# Reshaping a nanobody against a TipAS domain protein

The target is a TipAS antibiotic-recognition domain-containing protein from Lachnospiraceae. The site is mostly helical, mixing aromatic, aliphatic and polar side chains, and includes two loops that each carry a lysine.

Target sequence: MKNGKKHYIKTVSSEEMQKGYAKVVEWYGGKEQFLSVANNPISKEAAESYNQQFDNLLYKLAAKKVCSPDSSEVRELVSEYGFLMKQLSQIKKEHGLMVAQAQYYRNEKIKPMIDEKYGNGTAEFFAQAFEAFYKDK

Starting nanobody: QVQLVESGGGLVRPGGSLRLSCAASGSIFGFEGMGWYRQAPGKQRELVARISLFFTTFYADSVKGRFTISRDNAKNAVYLQMNSLKPEDTAVYYCNADKLGNLDDEYWGQGTQVTVSS

In silico complex, binder last:
Amino acid sequence: MKNGKKHYIKTVSSEEMQKGYAKVVEWYGGKEQFLSVANNPISKEAAESYNQQFDNLLYKLAAKKVCSPDSSEVRELVSEYGFLMKQLSQIKKEHGLMVAQAQYYRNEKIKPMIDEKYGNGTAEFFAQAFEAFYKDK
Amino acid sequence: QVQLVESGGGLVRPGGSLRLSCAASGSIFGFEGMGWYRQAPGKQRELVARISLFFTTFYADSVKGRFTISRDNAKNAVYLQMNSLKPEDTAVYYCNADKLGNLDDEYWGQGTQVTVSS
Repeated sequence: MKNGKKHYIKTVSSEEMQKGYAKVVEWYGGKEQFLSVANNPISKEAAESYNQQFDNLLYKLAAKKVCSPDSSEVRELVSEYGFLMKQLSQIKKEHGLMVAQAQYYRNEKIKPMIDEKYGNGTAEFFAQAFEAFYKDK
Repeated sequence: QVQLVESGGGLVRPGGSLRLSCAASGSIFGFEGMGWYRQAPGKQRELVARISLFFTTFYADSVKGRFTISRDNAKNAVYLQMNSLKPEDTAVYYCNADKLGNLDDEYWGQGTQVTVSS
């Protein structure tokens, strides 16, 4: 039996659009920063290159799991990640995106996937490391 | 209204390659996670690959090294490069994306058939 047409098309209310917009402002630091990202598309090849660079950094960070999340070695890796995020997103302030990323690693859907890929307890370690560097809560 | 639209499926011989694309139509600011699931006849839908807004990637063990996921945030698009295809990769492939700021509220595409056969 085919999925119904309603499964492929989803109506978005004015309230849902406003909430999505508010998250964009929170994460990118403003509407202008978000539009800068949206107006500067990258090629498929560039996207693949950035994906590999982020993946390499996360493997290096996972290898430091025995260290304090606030250690100098961990801070250096988080700083590199944040810088790469700024380059990719062409934004001036990466704080919002990096804090959102810490929350992402703790999400119940995502945490098991991270731990399967990088090792047990790694999602929480990533979250702590990002929070420690960006004046964590 | 928002709809995910897949393309790039088809019939290919074992060892061949296909590139799947998925892009959103309609008004939306973006997605948190995007990815691909697949369902073969008589089997449950399984995760194939997923990529976060922050480019963290996840792959099923069965496709690691053969498939590469990527995304373009400006286009709200996700791609799956499938190399070294095997008959067991035969399935309907579904694009999936999570609403920005809510990973439990998701969008699904209608699916595209991939068939790997002699």

All structures and binding outcomes here are a computer model's predictions, not measurements. Numbering runs sequentially along each chain rather than following an antibody scheme. Each round makes substitutions in the parent, the best binder so far, which is replaced only when a variant ranks higher.

## Round 1: R50I, F55Y, L103W

Binder Arg50 and Phe55 in CDR2 touch target Met113 and Leu88, respectively, while Leu103 in CDR3 meets target Tyr104 and Ile110. How does replacing all three fare?

Result: Predicted binding is weaker. The model cannot place this variant reliably, so contacts offer no explanation.

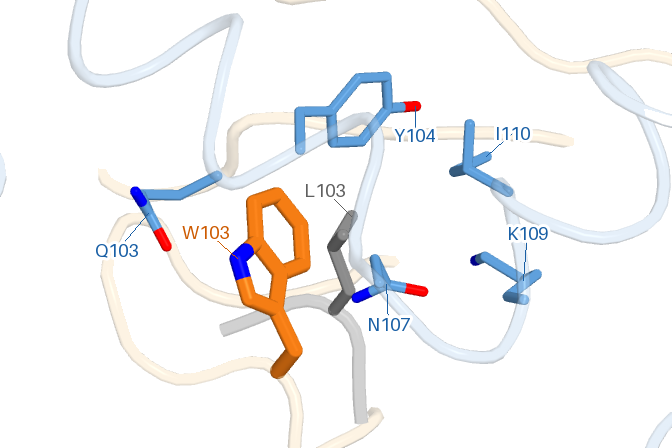
L103W near target Tyr104, Asn107 and Ile110, with the old side chain gray, the new one orange and target residues blue. In every panel, a dashed line is a polar contact in that particular model; the text follows the consensus of the predictions, so the two can differ.

## Round 2: S52H, D98S, Y107K

Binder Ser52 rests against target Tyr104. In CDR3, Asp98 forms a salt bridge with target Lys109, and Tyr107 lies against target Lys10. What follows from changing them?

Result: The design ranks far lower, with no dependable pose. Removing an acid and adding a lysine near target lysines may be electrostatically unfavorable.

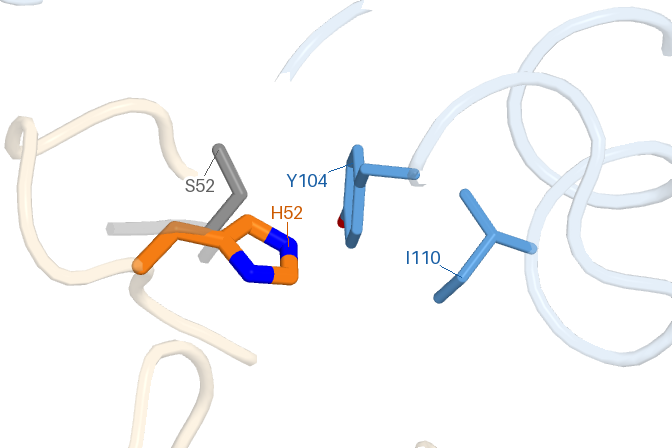
S52H beside target Tyr104 and Ile110.

## Round 3: Y107Q

Can glutamine stand in for binder Tyr107 against target Lys10?

Result: Predicted binding is reduced. The pose is uncertain, but this lone substitution suggests that a ring suits the lysine's long hydrocarbon stem.

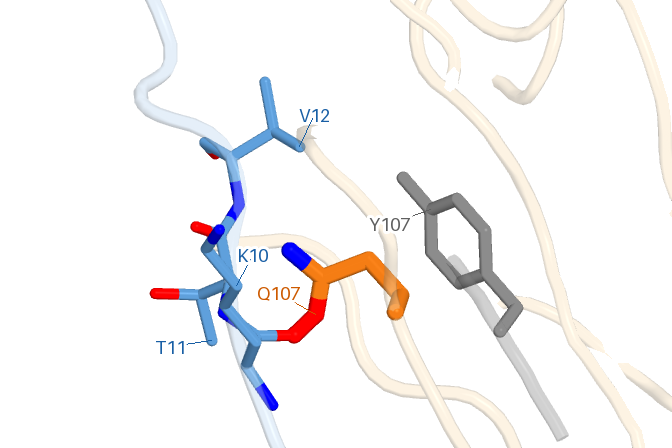
Y107Q beside target Lys10, Thr11 and Val12.

## Round 4: F54S

Binder Phe54 in CDR2 sits among target Met85, Leu97, Ala100 and Gln101, its backbone hydrogen-bonded to target Tyr81. What does serine do here?

Result: Predicted binding is much stronger, and F54S is carried forward. Ser54 hydrogen-bonds to target Tyr81 and Gln101 through both backbone and side chain, and binder Ser52 also gains a bond to that glutamine. A small hydroxyl probably satisfies polar groups that a phenyl ring cannot.

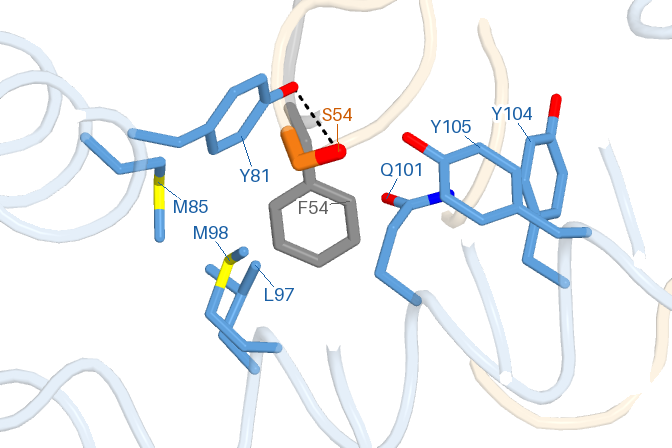
F54S among target Tyr81, Met85 and Gln101.

## Round 5: G30T, S54F, D105L

Binder Gly30 in CDR1 grazes target Val24, Ser54 bonds to target Tyr81 and Gln101, and Asp105 pairs with target Lys10. Where does this combination rank?

Result: It ranks far lower and has no reliable placement. Undoing F54S is a likely contributor, and leucine cannot keep the salt bridge.

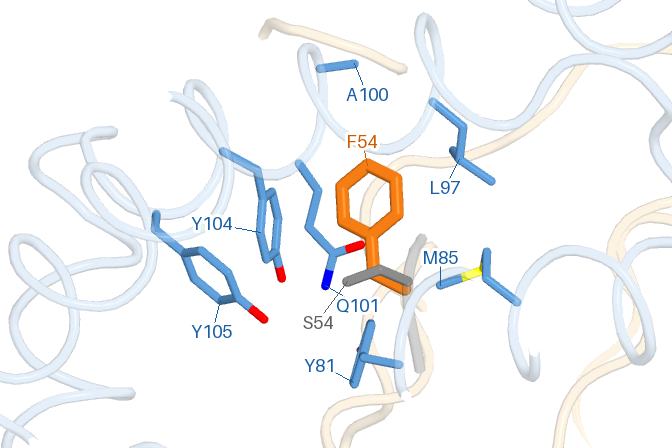
S54F among target Tyr81, Gln101 and Tyr105.

## Round 6: F29Y

Binder Phe29 in CDR1 nestles against target Val12, Met17 and Gly20. Does one added hydroxyl matter?

Result: By the model, the variant is much less likely to bind. Tyr29 only brushes target Gly20, Val24 and Phe34, and the nanobody shifts. This largely nonpolar patch seems to accommodate the hydroxyl poorly.

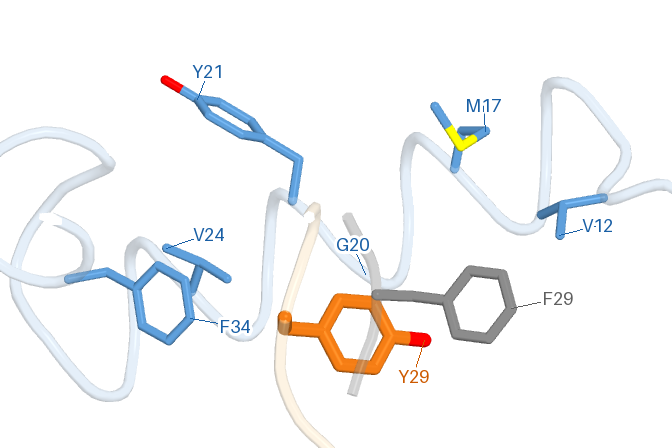
F29Y near target Val12, Met17, Gly20 and Phe34.

## Round 7: G30T, L53R, S54F

Binder Leu53 touches target Trp27 and Leu97. What if it becomes arginine while the lightly engaged Gly30 and hydrogen-bonding Ser54 also change?

Result: Predicted binding is greatly reduced, and no trustworthy pose emerges. Losing the serine and bringing charge to a hydrophobic surface could both contribute.

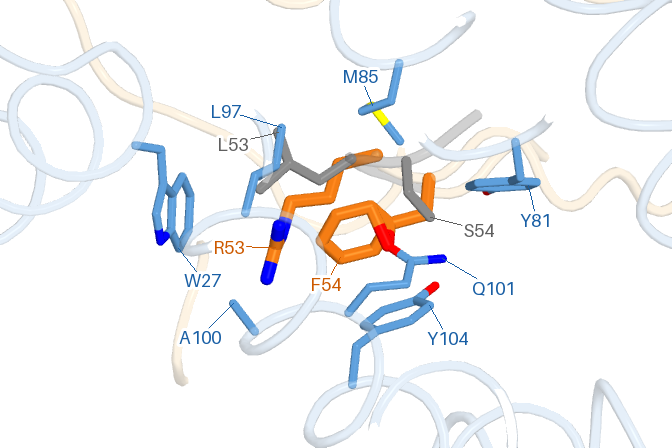
S54F and L53R near target Trp27, Tyr81, Leu97 and Gln101.

## Round 8: G30I, S52T, L100Y

Binder Gly30 scarcely reaches the target, Ser52 contacts target Gln101 and Tyr104, and Leu100 leans on target Lys23 and Trp27. How do larger residues fare?

Result: The design ranks higher and becomes the parent. Ile30 reaches target Trp27, Thr52 keeps serine's contacts, and Tyr100 only skims target Lys23. Binder Ser54 gains a hydrogen bond to target Tyr105, while Asp98 trades its salt bridge for a bond to target Tyr104. Added packing and hydrogen bonding may explain the shared gain.

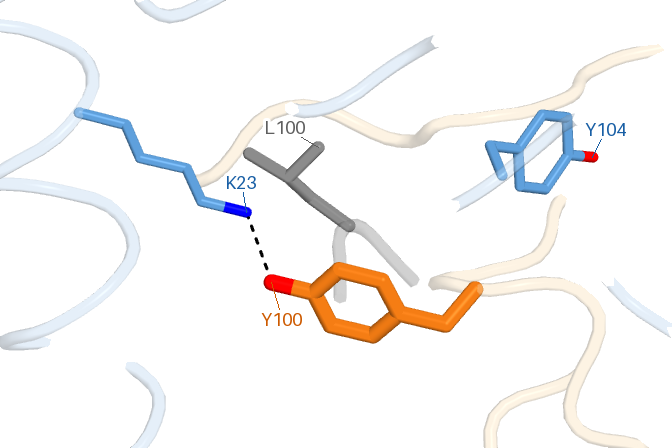
L100Y near target Lys23 and Tyr104, with the old binder overlaid on the new pose.

## Round 9: L53Y, T57E, K99R

Binder Leu53 lies against target Trp27 and Leu97, Thr57's backbone bonds to target Lys117, and Lys99 pairs with target Glu16. What do these substitutions bring?

Result: Predicted binding is far weaker. The nanobody shifts, with Tyr53 now against target Met85, Leu88 and Ser89. Glu57 keeps the backbone bond, while Arg99 bonds to target Glu16's backbone in place of the salt bridge. The rearrangement may be responsible.

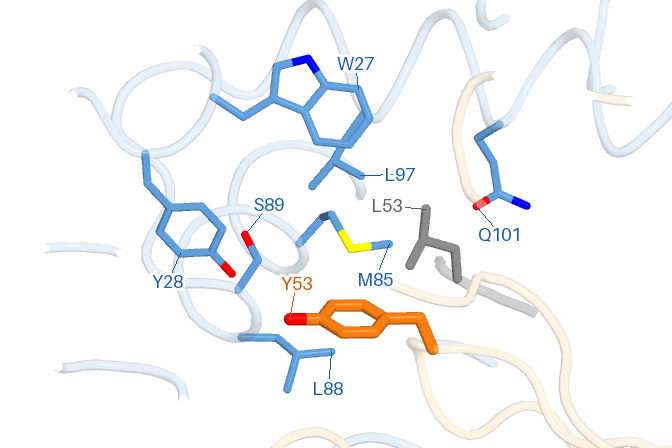
L53Y among target Trp27, Met85, Leu88 and Leu97.

## Round 10: L103P, E106D, Y107F

In CDR3, Leu103 now just grazes target Lys109, Glu106 pairs with that lysine, and Tyr107 rests on target Lys10. How does the model judge these changes?

Result: Predicted binding is improved, and all three are kept. Pro103 fits against target Tyr104 and Asn107, with a backbone bond to target Lys109. Asp106 and Phe107 preserve their predecessors' contacts, and binder Asp98 regains its salt bridge. Proline may steady the loop, though its effect is not isolated.

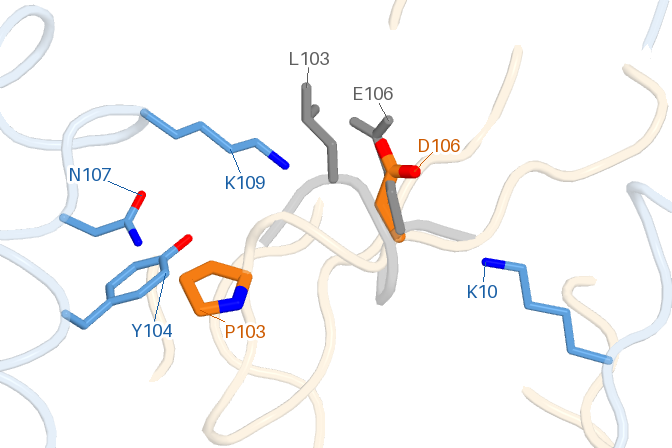
L103P and E106D near target Lys10, Tyr104 and Lys109, with the old binder overlaid on the new pose.

## Round 11: S27P, R50Y, D98F

Binder Ser27 touches target Met17, Arg50 meets target Met113, and Asp98 engages target Tyr104 and Lys109. What happens when each becomes a ring-bearing residue?

Result: The variant ranks far lower and cannot be placed with confidence. One plausible cost is that phenylalanine makes neither of aspartate's polar interactions.

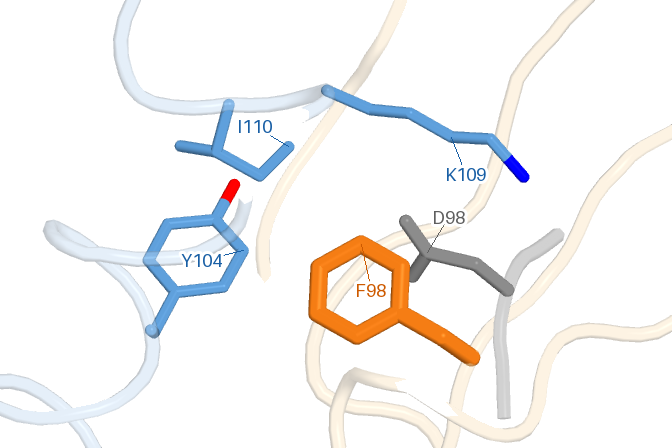
D98F beside target Tyr104, Lys109 and Ile110.

## Round 12: E32T, D98Q, F107D

Binder Glu32 hydrogen-bonds to target Gln101, Asp98 bonds to target Tyr104 and Lys109, and Phe107 covers target Lys10. What does redistributing the negative charge do?

Result: Predicted binding is sharply reduced. The pose moves, Thr32 and Asp107 make only glancing contact, and Gln98 merely rests on target Tyr104. Lost polar bonds and ring packing probably add up.

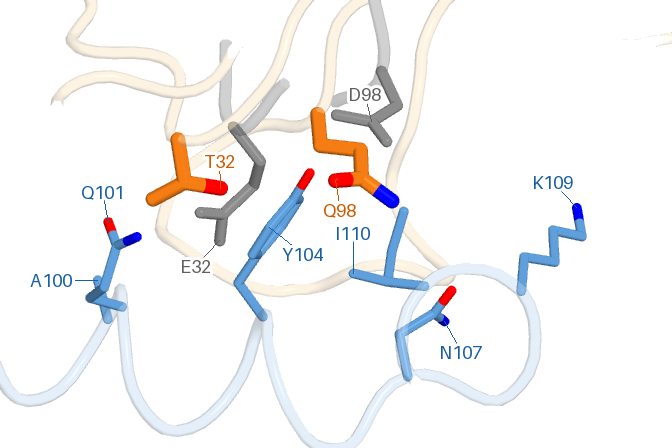
D98Q and E32T near target Gln101, Tyr104 and Lys109.

## Round 13: F29V, L53F, N96E

Binder Phe29 touches target Val12, Leu53 meets target Trp27 and Leu97, and Asn96 brushes target Lys109. How does this trio compare with the parent?

Result: It is far less likely to bind, by the model. Glu96 gains a salt bridge to target Lys109, but Val29 has no lasting contact and Phe53 moves to target Met85 and Ser89. The disturbed packing apparently outweighs the new charge pair.

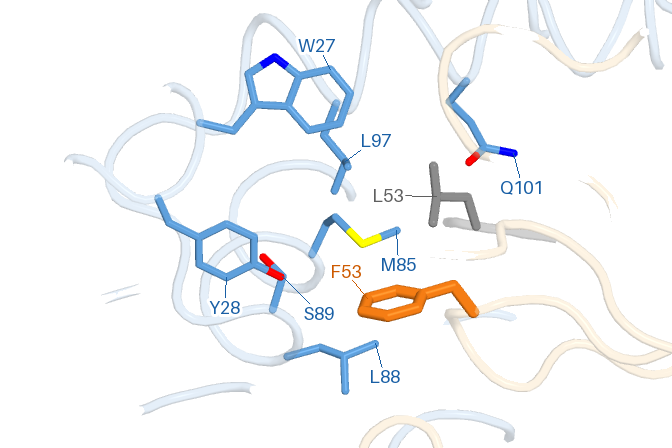
L53F among target Trp27, Met85, Ser89 and Leu97.

## Round 14: S54F, K99L, D106E

Binder Ser54 bonds to target Tyr81, Gln101 and Tyr105, while Lys99 and Asp106 pair with target Glu16 and Lys109, respectively. What is the effect of exchanging them?

Result: Predicted binding is much weaker. Phe54 makes packing contacts but retains only the backbone bond to target Tyr81, and both salt bridges disappear. These polar losses are the likely cause.

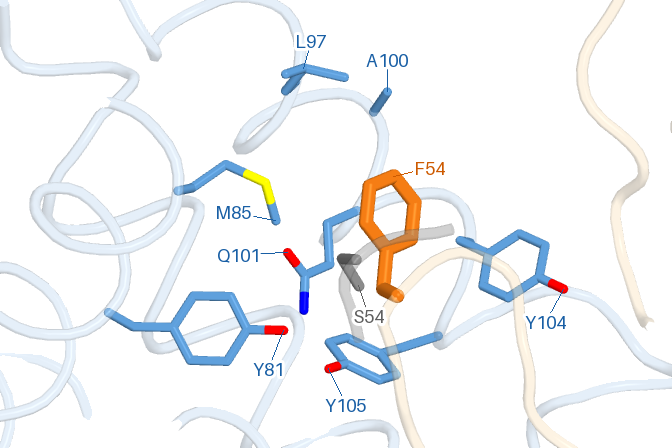
S54F among target Tyr81, Met85, Gln101 and Tyr105.

## Round 15: L53Y, Y59F, Y100N

Binder Leu53 and Tyr100 both touch target Trp27, while Tyr59 skims target Asn51. Which way does the ranking move?

Result: The design ranks lower. Tyr53 keeps leucine's contacts and adds a hydrogen bond to target Tyr28, but neither Phe59 nor Asn100 holds a steady contact. Losing Tyr100's broad aromatic surface may matter.

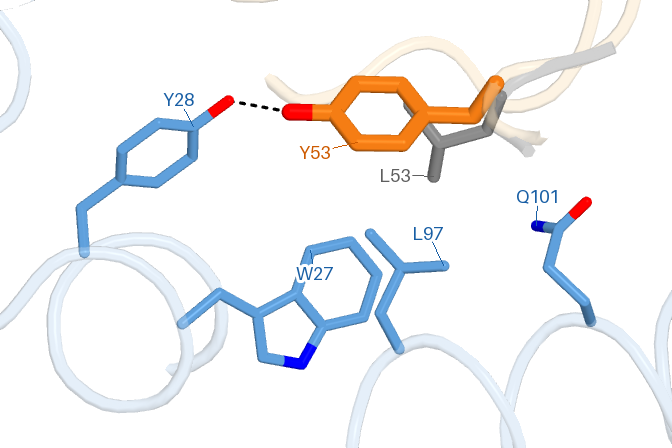
L53Y beside target Trp27, Tyr28 and Leu97.

## Round 16: I28T, L53I, D98N

Binder Ile28 touches target Phe34, Leu53 meets target Trp27 and Leu97, and Asp98 engages target Tyr104 and Lys109. How do similarly sized replacements fare?

Result: Predicted binding is reduced. Thr28 bonds to target Met17's backbone, Ile53 keeps leucine's partners, and Asn98 retains the hydrogen bond but not the salt bridge. That loss, along with hydrogen bonds lost by binder Glu32 and Gly33, may explain the drop.

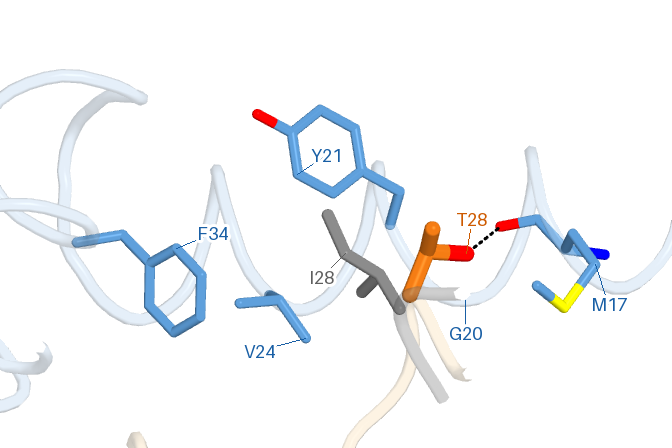
I28T near target Met17, Tyr21 and Phe34.

## What this target wants from a binder

The best design comes from round 10 and ranks far above the start. It carries G30I, S52T, F54S, L100Y, L103P, E106D and Y107F.

Final nanobody: QVQLVESGGGLVRPGGSLRLSCAASGSIFIFEGMGWYRQAPGKQRELVARITLSFTTFYADSVKGRFTISRDNAKNAVYLQMNSLKPEDTAVYYCNADKYGNPDDDFWGQGTQVTVSS

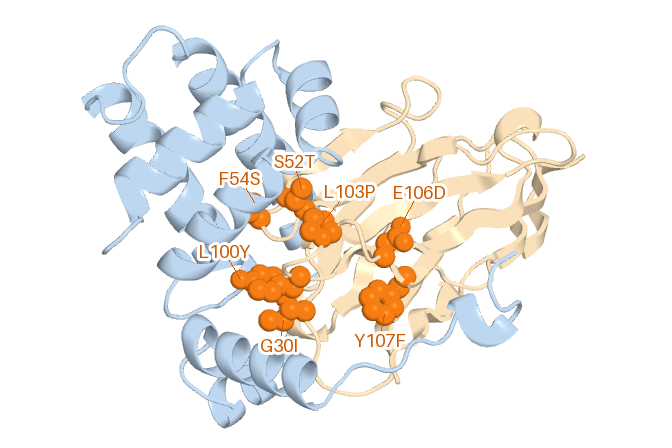
The final complex, with the target pale blue, the binder pale orange and side chains that differ from the start as orange spheres.

The predictions most clearly favor a small polar residue, serine, at binder position 54, bonding to target Tyr81, Gln101 and Tyr105. Single substitutions also support phenylalanine over tyrosine at 29 and an aromatic ring at 107.

Evidence from grouped substitutions is less direct. It favors binder Ile30, Leu53 and Tyr100 as hydrophobic cover for target Trp27, with binder Thr52 and Pro103 against target Tyr104. It also favors complementary charges: binder aspartates at 98, 105 and 106 facing target Lys109 and Lys10, and binder Lys99 facing target Glu16.

The predictions argue against restoring phenylalanine at 54 and, more tentatively, against bulky or charged residues at 53 or a neutral one at 98.